# Designing an antibody Fv against ribosomal protein bS6

The target is small ribosomal subunit protein bS6 from Spirochaetaceae: MRTYEAACVFKAEEEKYQASREEVLKVLKELGAESIKEHDMAVRTLAYQIEGELQAHYLVFEFKMDPASAHQIEDRVKYFDDLLRILVTRQDD

The starting heavy chain (HC) and light chain (LC), each numbered sequentially: VH: EVQLVQSGGGLVQPGRSLRLSCTASGFTFSDYTMSWVRQAPGKGLEWVGFIYPKSYGGTTEYAASVKGRFTISRDDSKSIAYLQMNSLKTEDTAVYYCTRLEIGKAYWGQGTLVTVSS VL: DVVMTQSPLSLPVTPGEPASISCRSSQSLQDEVGFNFLDWYLQKPGQSPQLLIYLGSNRASGVPDRFSGSGSGTDFTLKISRVEAEDVGVYYCMQALEDETFTFGPGTKVDIK

Predicted starting complex, target first:
């Protein structure tokens, strides 16, 4: 088990944000994430558009997960239409 | 199909003005930030400035090298972005590209040569 | 202002062999949530630039998987696992993090030797 962060960029519309946030959380739990914390970074104006969006809701999930499972996160969520971007990084050595 | 078609370049003397046009098609122009990038002969790329959609205030930002001399504007009804270049200097000689830059996607016009020379 | 540098500035290559280009910024390009706002562009001879890599490591649509980006913060690398003749051109890194500005690196000219 290693510590990871999943930085997520969601569409800013509240209903789309909440629905897609829950879908990502579901994938994290299915892959065995433990000790999940959410760091809500709020809606931000982007200097640089993402798929036509100038605003997005930023949220960072912090969790513990087996590395083999953590490598699957991005592939599992890649077709979520309201998740504009995701970055999974390992926080420990 | 996203297309950016440019016009308006040419040869001008220092101190004069020139306006470049960029006509967009294949996307909802009014939703997008439009940028200008230039490339002096034999040199690298240099960002010139951009203009936000009017729904985000329509504000502009410029590189220090052109601020106060160049003005970016847009006509959403015609889907045209403009670069007004005033007080031109020889160092403004470049191919000028209009662009739609966003994370993960970039669309570039064909480039328009501006030559500033006596 | 962010200063971008690239190494090498000229890179002669043999087709079929790997190539590596370095980009360095004077300031971290990583935002507070961990995204690296560093893109790579290729300008082929006589063409407008085309996006290869965005956010440090993501391939743009249609870009072959022989291109990969890595790095974070101030140090980034573009790798071509097996160079092909069509890869000739000038490669630019570009930062997109600093306060509503974009800054390109000086470019790396890749040529067949």
């Amino acid at each position: 088990m290693r510590t990871y962060e999943a930085a997520c960029v969601f569409k800013a519309e509240e209903e789309k944000y909440q629905a897609s946030r829950e879908e990502v959380l579901k994938v994290l739990k299915e892959l065995g994430a433990e000790s999940i914390k959410e760091h809500d970074m709020a809606v931000r104006t982007l200097a640089y558009q993402i798929e036509g969006e100038l605003q997005a809701h930023y949220l960072v999930f912090e969790f513990k997960m087996d590395p083999a499972s953590a490598h699957q996160i991005e592939d599992r969520v890649k077709y979520f239409d309201d998740l504009l971007r995701i970055l999974v990084t390992r926080q420990d050595d | 199909e996203v297309q950016l078609v440019q016009s308006g370049g040419g040869l001008v003397q220092p101190g004069r003005s020139l306006r470049l046009s960029c006509t967009a098609s294949g996307f909802t122009f009014s939703d997008y930030t439009m940028s200008w990038v230039r490339q002096a002969p034999g040199k690298g790329l240099e960002w010139v400035g951009f203009i936000y959609p009017k729904s985000y205030g329509g504000t502009t930002e410029y590189a220090a090298s052109v601020k106060g001399r160049f003005t970016i504007s847009r006509d959403d009804s015609k889907s045209i972005a403009y670069l007004q270049m005033n007080s031109l200097k020889t160092e403004d000689t470049a191919v000028y590209y209009c662009t739609r830059l966003e994370i993960g996607k970039a669309y570039w016009g064909q480039g328009t040569l501006v030559t500033v020379s006596s | 202002d962010v200063v971008m540098t690239q190494s090498p500035l000229s890179l002669p290559v043999t087709p079929g062999e790997p190539a590596s280009i370095s980009c360095r910024s004077s300031q971290s390009l990583q935002d507070e949530v961990g995204f690296n706002f560093l893109d790579w562009y290729l300008q082929k001879p006589g063409q407008s630039p085309q996006l290869l890599i965005y956010l440090g490591s993501n391939r743009a649509s249609g870009v072959p998987d022989r291109f990969s980006g890595s790095g974070s913060g101030t140090d980034f690398t573009l790798k071509i696992s097996r160079v092909e003749a069509e890869d000739v051109g000038v490669y630019y890194c570009m930062q997109a993090l600093e306060d509503e500005t974009f800054t390109f690196g000086p470019g790396t000219k890749v040529d067949i030797k």

All structures and changes in binding described here are computed, not measured.

## Round 1

HC glycine 104 to alanine, in CDR-H3, and LC tyrosine 54 to histidine, in the framework, are together predicted to be harmless. HC residue 104 only grazes target Arg85 in either form. LC Tyr54 rests against that arginine, whereas the smaller histidine hardly reaches it, and LC Phe37 loses contact with target Tyr48. With no gain, the starting design remains the reference, the best design so far.

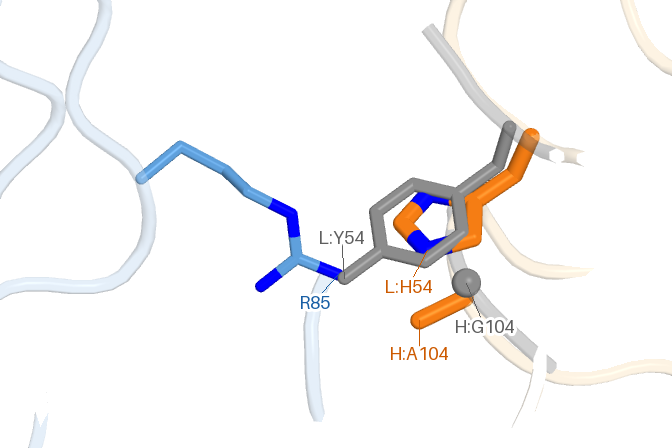
LC Tyr54 to His and HC Gly104 to Ala near target Arg85, with old side chains gray, new ones orange and target residues blue. Here and below, any dashes link polar atoms that lie close in one sampled model; the discussion ignores those that don't recur across predictions.

## Round 2

LC glutamate 100 to tyrosine, in CDR-L3, is predicted to be helpful. The glutamate has no steady partner. Tyrosine forms a backbone-to-backbone hydrogen bond with target Ala47, lies against Tyr48 and Gln49, and hydrogen-bonds to both the backbone and side chain of Gln49. A ring with a polar tip seems well suited to this loop. The design becomes the reference.

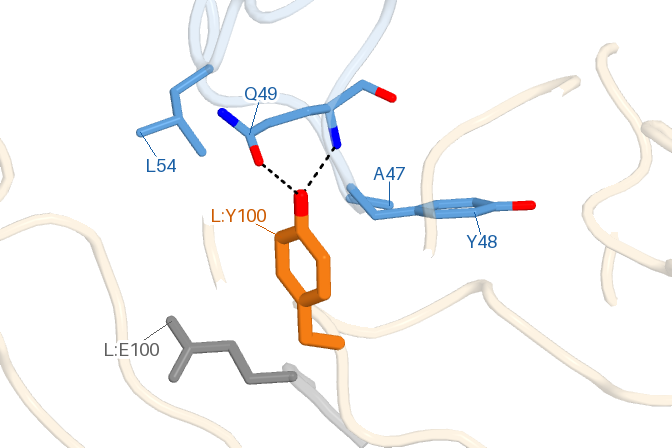
LC Glu100 to Tyr beside target Ala47, Tyr48, Gln49 and Leu54, with the old binder laid onto the new pose.

## Round 3

HC threonine 33 to isoleucine, in CDR-H1, has a neutral predicted effect. The backbone hydrogen bond to target Gln49 persists, and isoleucine adds nonpolar contact with Leu54. Lost contacts, from HC Tyr56 to target Thr45 and from LC Phe37 to target Ala47, may cancel that gain. The reference stands.

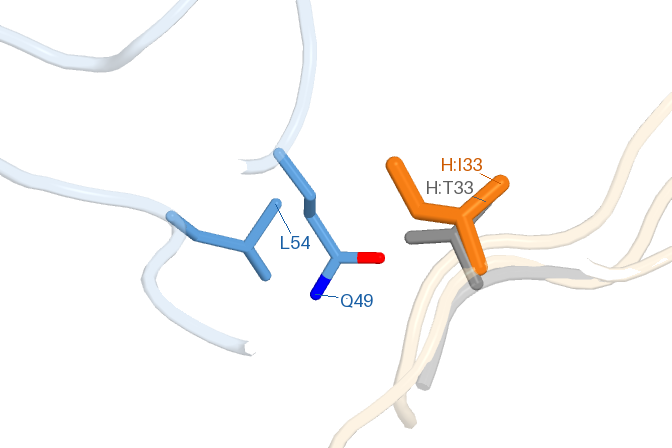
HC Thr33 to Ile beside target Gln49 and Leu54.

## Round 4

LC phenylalanine 35 to tryptophan, in CDR-L1, is predicted to be harmful. Phenylalanine nestles against target Val9, Arg85, Ile86 and Leu87. Tryptophan loses Ile86, and the backbone hydrogen bond between HC Ile103 and target Arg85 disappears, although HC Thr33 gains a bond to target Gln49. The larger ring probably fits this strand surface poorly, and phenylalanine stays.

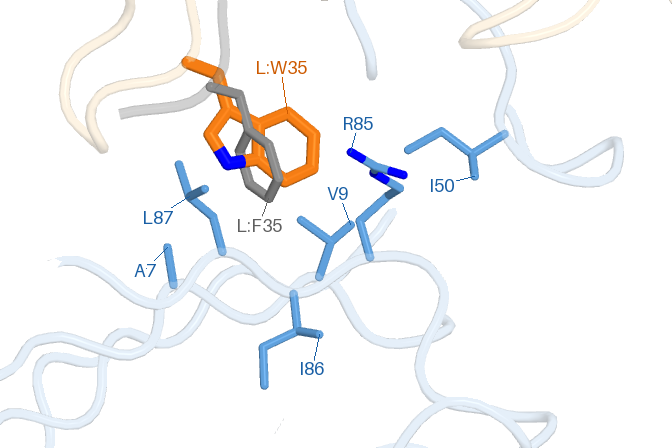
LC Phe35 to Trp among target Ala7, Val9, Ile50, Arg85, Ile86 and Leu87.

## Round 5

With LC glutamate 32 to glutamine and LC aspartate 39 to tyrosine, both in CDR-L1, the design is expected to be a much weaker binder. In the reference, LC Glu32 touches target Met41 and forms a salt bridge with Arg44, while LC Asp39 hydrogen-bonds to target Tyr48. The variant cannot be placed reliably, so its contacts are unknown. Lost charge, added bulk or both could be responsible. Neither swap is kept.

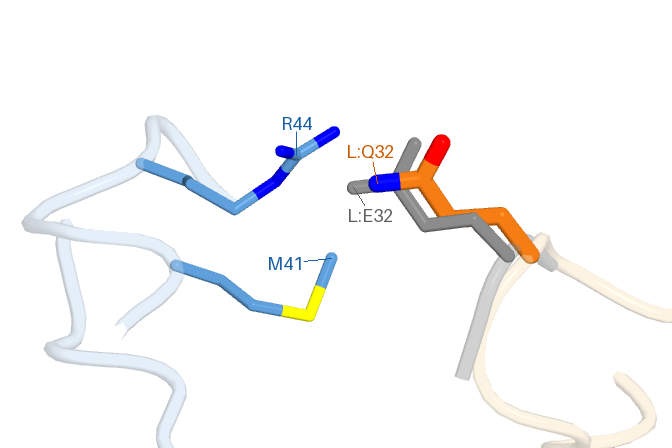
LC Glu32 to Gln beside target Met41 and Arg44.

## Round 6

For LC tyrosine 100 to serine, the predicted effect is negative. Serine only brushes target Ala47, giving up the tyrosine's packing and hydrogen bonds along Ala47 to Gln49. A hydroxyl on so short a side chain apparently cannot do the same job. Tyrosine stays.

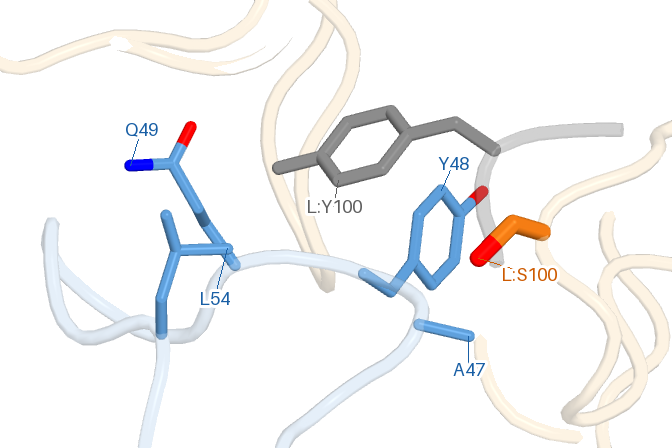
LC Tyr100 to Ser near target Ala47, Tyr48, Gln49 and Leu54.

## Round 7

HC threonine 33 to valine and HC isoleucine 103 to valine, the latter in CDR-H3, are jointly predicted to be helpful. HC Val33 keeps its backbone bond to target Gln49 and adds packing against Gln49 and Leu54. HC Val103, like the isoleucine, touches target Tyr48 and Ile50 and makes backbone bonds with Gln49 and Arg85. HC Tyr56 loses target Thr45. Compact nonpolar side chains may fit well here, but neither swap can be credited alone. Both enter the reference.

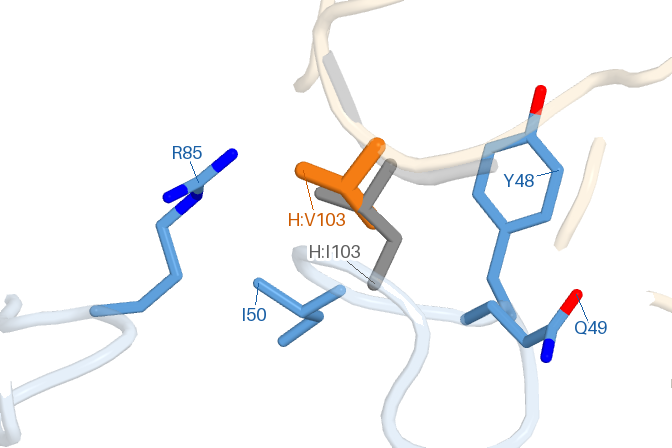
HC Ile103 to Val beside target Tyr48, Gln49, Ile50 and Arg85.

## Round 8

HC tyrosine 56 to phenylalanine, in CDR-H2, is expected to give a stronger binder. Both rings lie against target Leu54 and Gln55, and phenylalanine also reaches Thr45, while HC Val33 slips away from target Leu54. Removing a hydroxyl that has no hydrogen bond to the target in the reference may let the ring settle closer. The swap is carried forward.

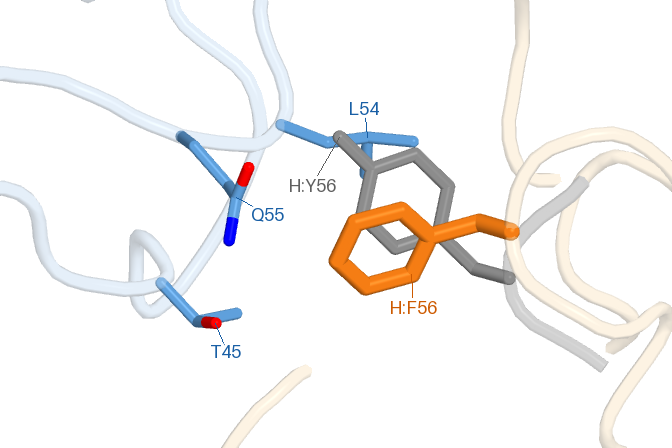
HC Tyr56 to Phe beside target Thr45, Leu54 and Gln55.

## Round 9

LC valine 33 to leucine, in CDR-L1, is predicted to be harmful. Both residues touch target Ala7, Met41 and Tyr58, so the contacts do not explain the result. Valine is retained.

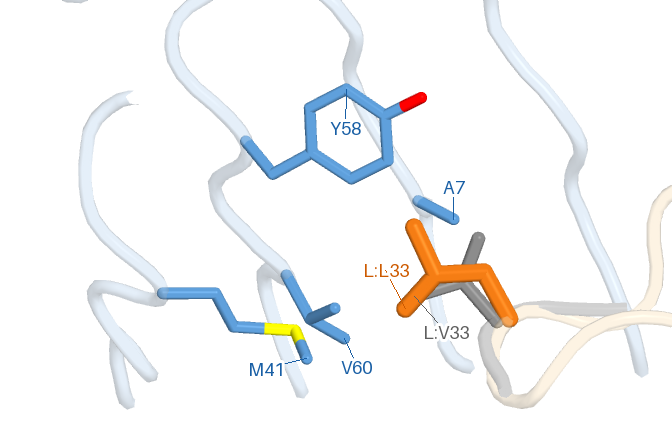
LC Val33 to Leu near target Ala7, Met41, Tyr58 and Val60.

## Round 10

The predicted effect of HC leucine 101 to isoleucine, in CDR-H3, is positive. Leucine scarcely meets target Tyr48, whereas isoleucine sits against it. The two are equal in size, so branching nearer the backbone probably presents a better surface to the ring. This design becomes the reference.

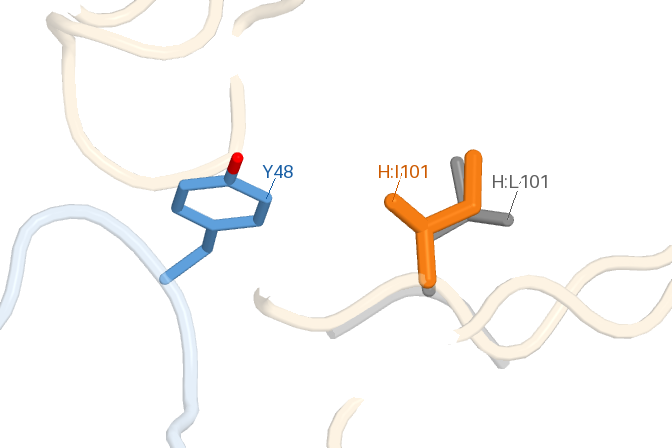
HC Leu101 to Ile beside target Tyr48.

## Round 11

LC tyrosine 100 to methionine is expected to give a weaker binder. Methionine preserves the backbone bond to target Ala47 and the packing against Tyr48 and Gln49, but loses the hydrogen bonds to Gln49. LC Phe37 also parts from target Ala47. Together with the serine result, this suggests that the position needs both reach and a hydrogen-bonding tip. Tyrosine stays.

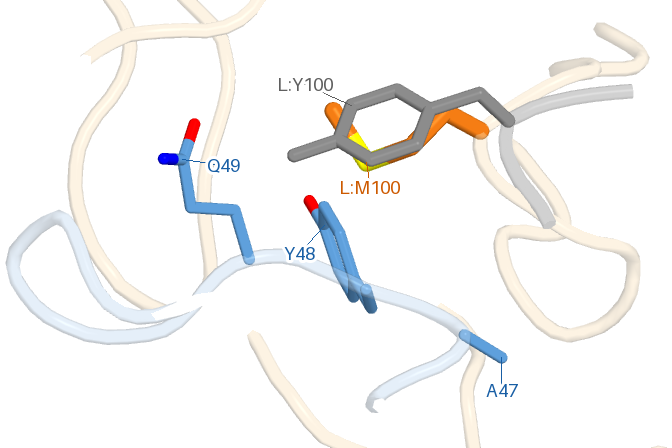
LC Tyr100 to Met beside target Ala47, Tyr48 and Gln49.

## Round 12

HC valine 33 to tyrosine is predicted to be very harmful. The backbone bond to target Gln49 survives, and the ring adds packing there. However, HC Tyr52 loses target Leu54, LC Phe37 loses target Ala47, and LC Tyr100 trades its backbone bond to that alanine for simple contact. A position that accepts threonine, valine and isoleucine seems too cramped for this ring. The swap is dropped.

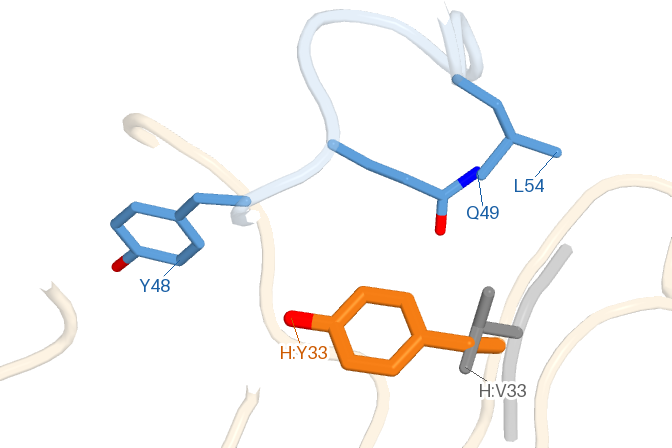
HC Val33 to Tyr near target Tyr48, Gln49 and Leu54.

## Round 13

LC aspartate 99 to tyrosine, in CDR-L3, is predicted to be helpful. Aspartate only skims target Leu46 and Ala47, while tyrosine covers both and extends to Thr45. A broad ring likely suits this uncharged stretch better than a short acid. The swap joins the reference.

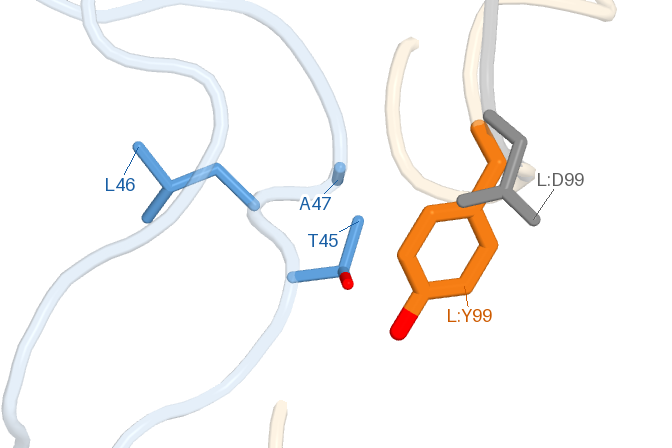
LC Asp99 to Tyr beside target Thr45, Leu46 and Ala47.

## Round 14

HC tyrosine 32 to leucine, in CDR-H1, is predicted to be harmless. The ring's contact with target Gly52 gives way to a faint touch on Gln49. Neighboring HC Val33 gains packing against target Gln49 and Leu54, perhaps compensating. The reference is unchanged.

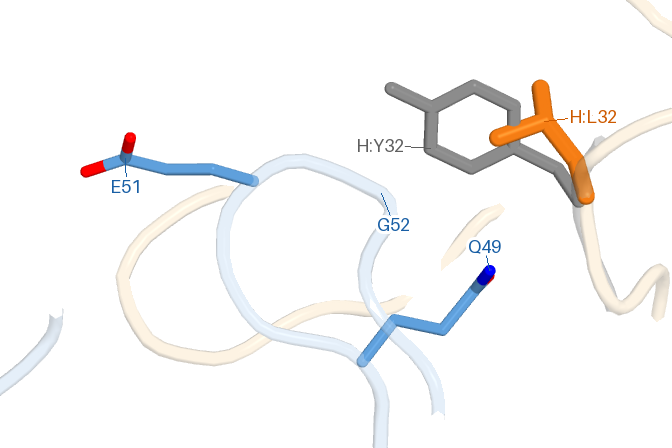
HC Tyr32 to Leu near target Gln49, Glu51 and Gly52.

## Round 15

For LC phenylalanine 37 to tyrosine, in CDR-L1, the predicted effect is neutral. Either ring rests against target Ala47 and Tyr48, and the added hydroxyl finds no hydrogen bond to the target. HC Val103 loses its packing against target Arg85. Phenylalanine is retained.

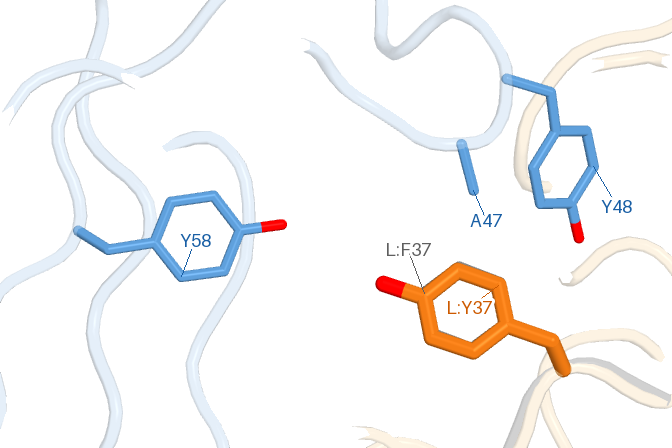
LC Phe37 to Tyr near target Ala47, Tyr48 and Tyr58.

## What the target wants

The best design is the reference from round 13, which is expected to be a much stronger binder than the start. It carries HC Val33, Phe56, Ile101 and Val103, with LC Tyr99 and Tyr100.

Its sequence is: VH: EVQLVQSGGGLVQPGRSLRLSCTASGFTFSDYVMSWVRQAPGKGLEWVGFIYPKSFGGTTEYAASVKGRFTISRDDSKSIAYLQMNSLKTEDTAVYYCTRIEVGKAYWGQGTLVTVSS VL: DVVMTQSPLSLPVTPGEPASISCRSSQSLQDEVGFNFLDWYLQKPGQSPQLLIYLGSNRASGVPDRFSGSGSGTDFTLKISRVEAEDVGVYYCMQALEYYTFTFGPGTKVDIK

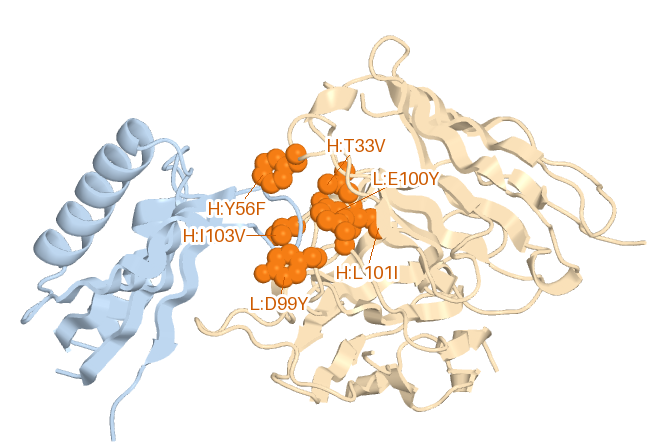
The final complex, with the target pale blue, the binder pale orange and side chains that differ from the start as orange spheres.

The predictions favor close coverage of the target loop from Leu46 to Leu54. Target Tyr48 is surrounded by nonpolar HC Ile101 and Val103 and LC Phe37, Ala96 and Phe102, with LC Asp39 supplying a hydrogen bond. Target Gln49 bonds to the backbone at HC 31, 33 and 103, while HC Glu102 bonds to the backbone of target Glu51 and Gly52. Along the loop, the preferred side chains are tyrosine at LC 99 and 100, isoleucine at HC 101, phenylalanine at HC 56 and a compact branched residue at HC 33.

On the target's strands, the predictions favor keeping LC Val33 and Phe35, along with LC Glu32 opposite target Arg44. They argue against larger residues at LC 33 and 35, tyrosine at HC 33, serine or methionine at LC 100, and the combination of LC Gln32 with LC Tyr39.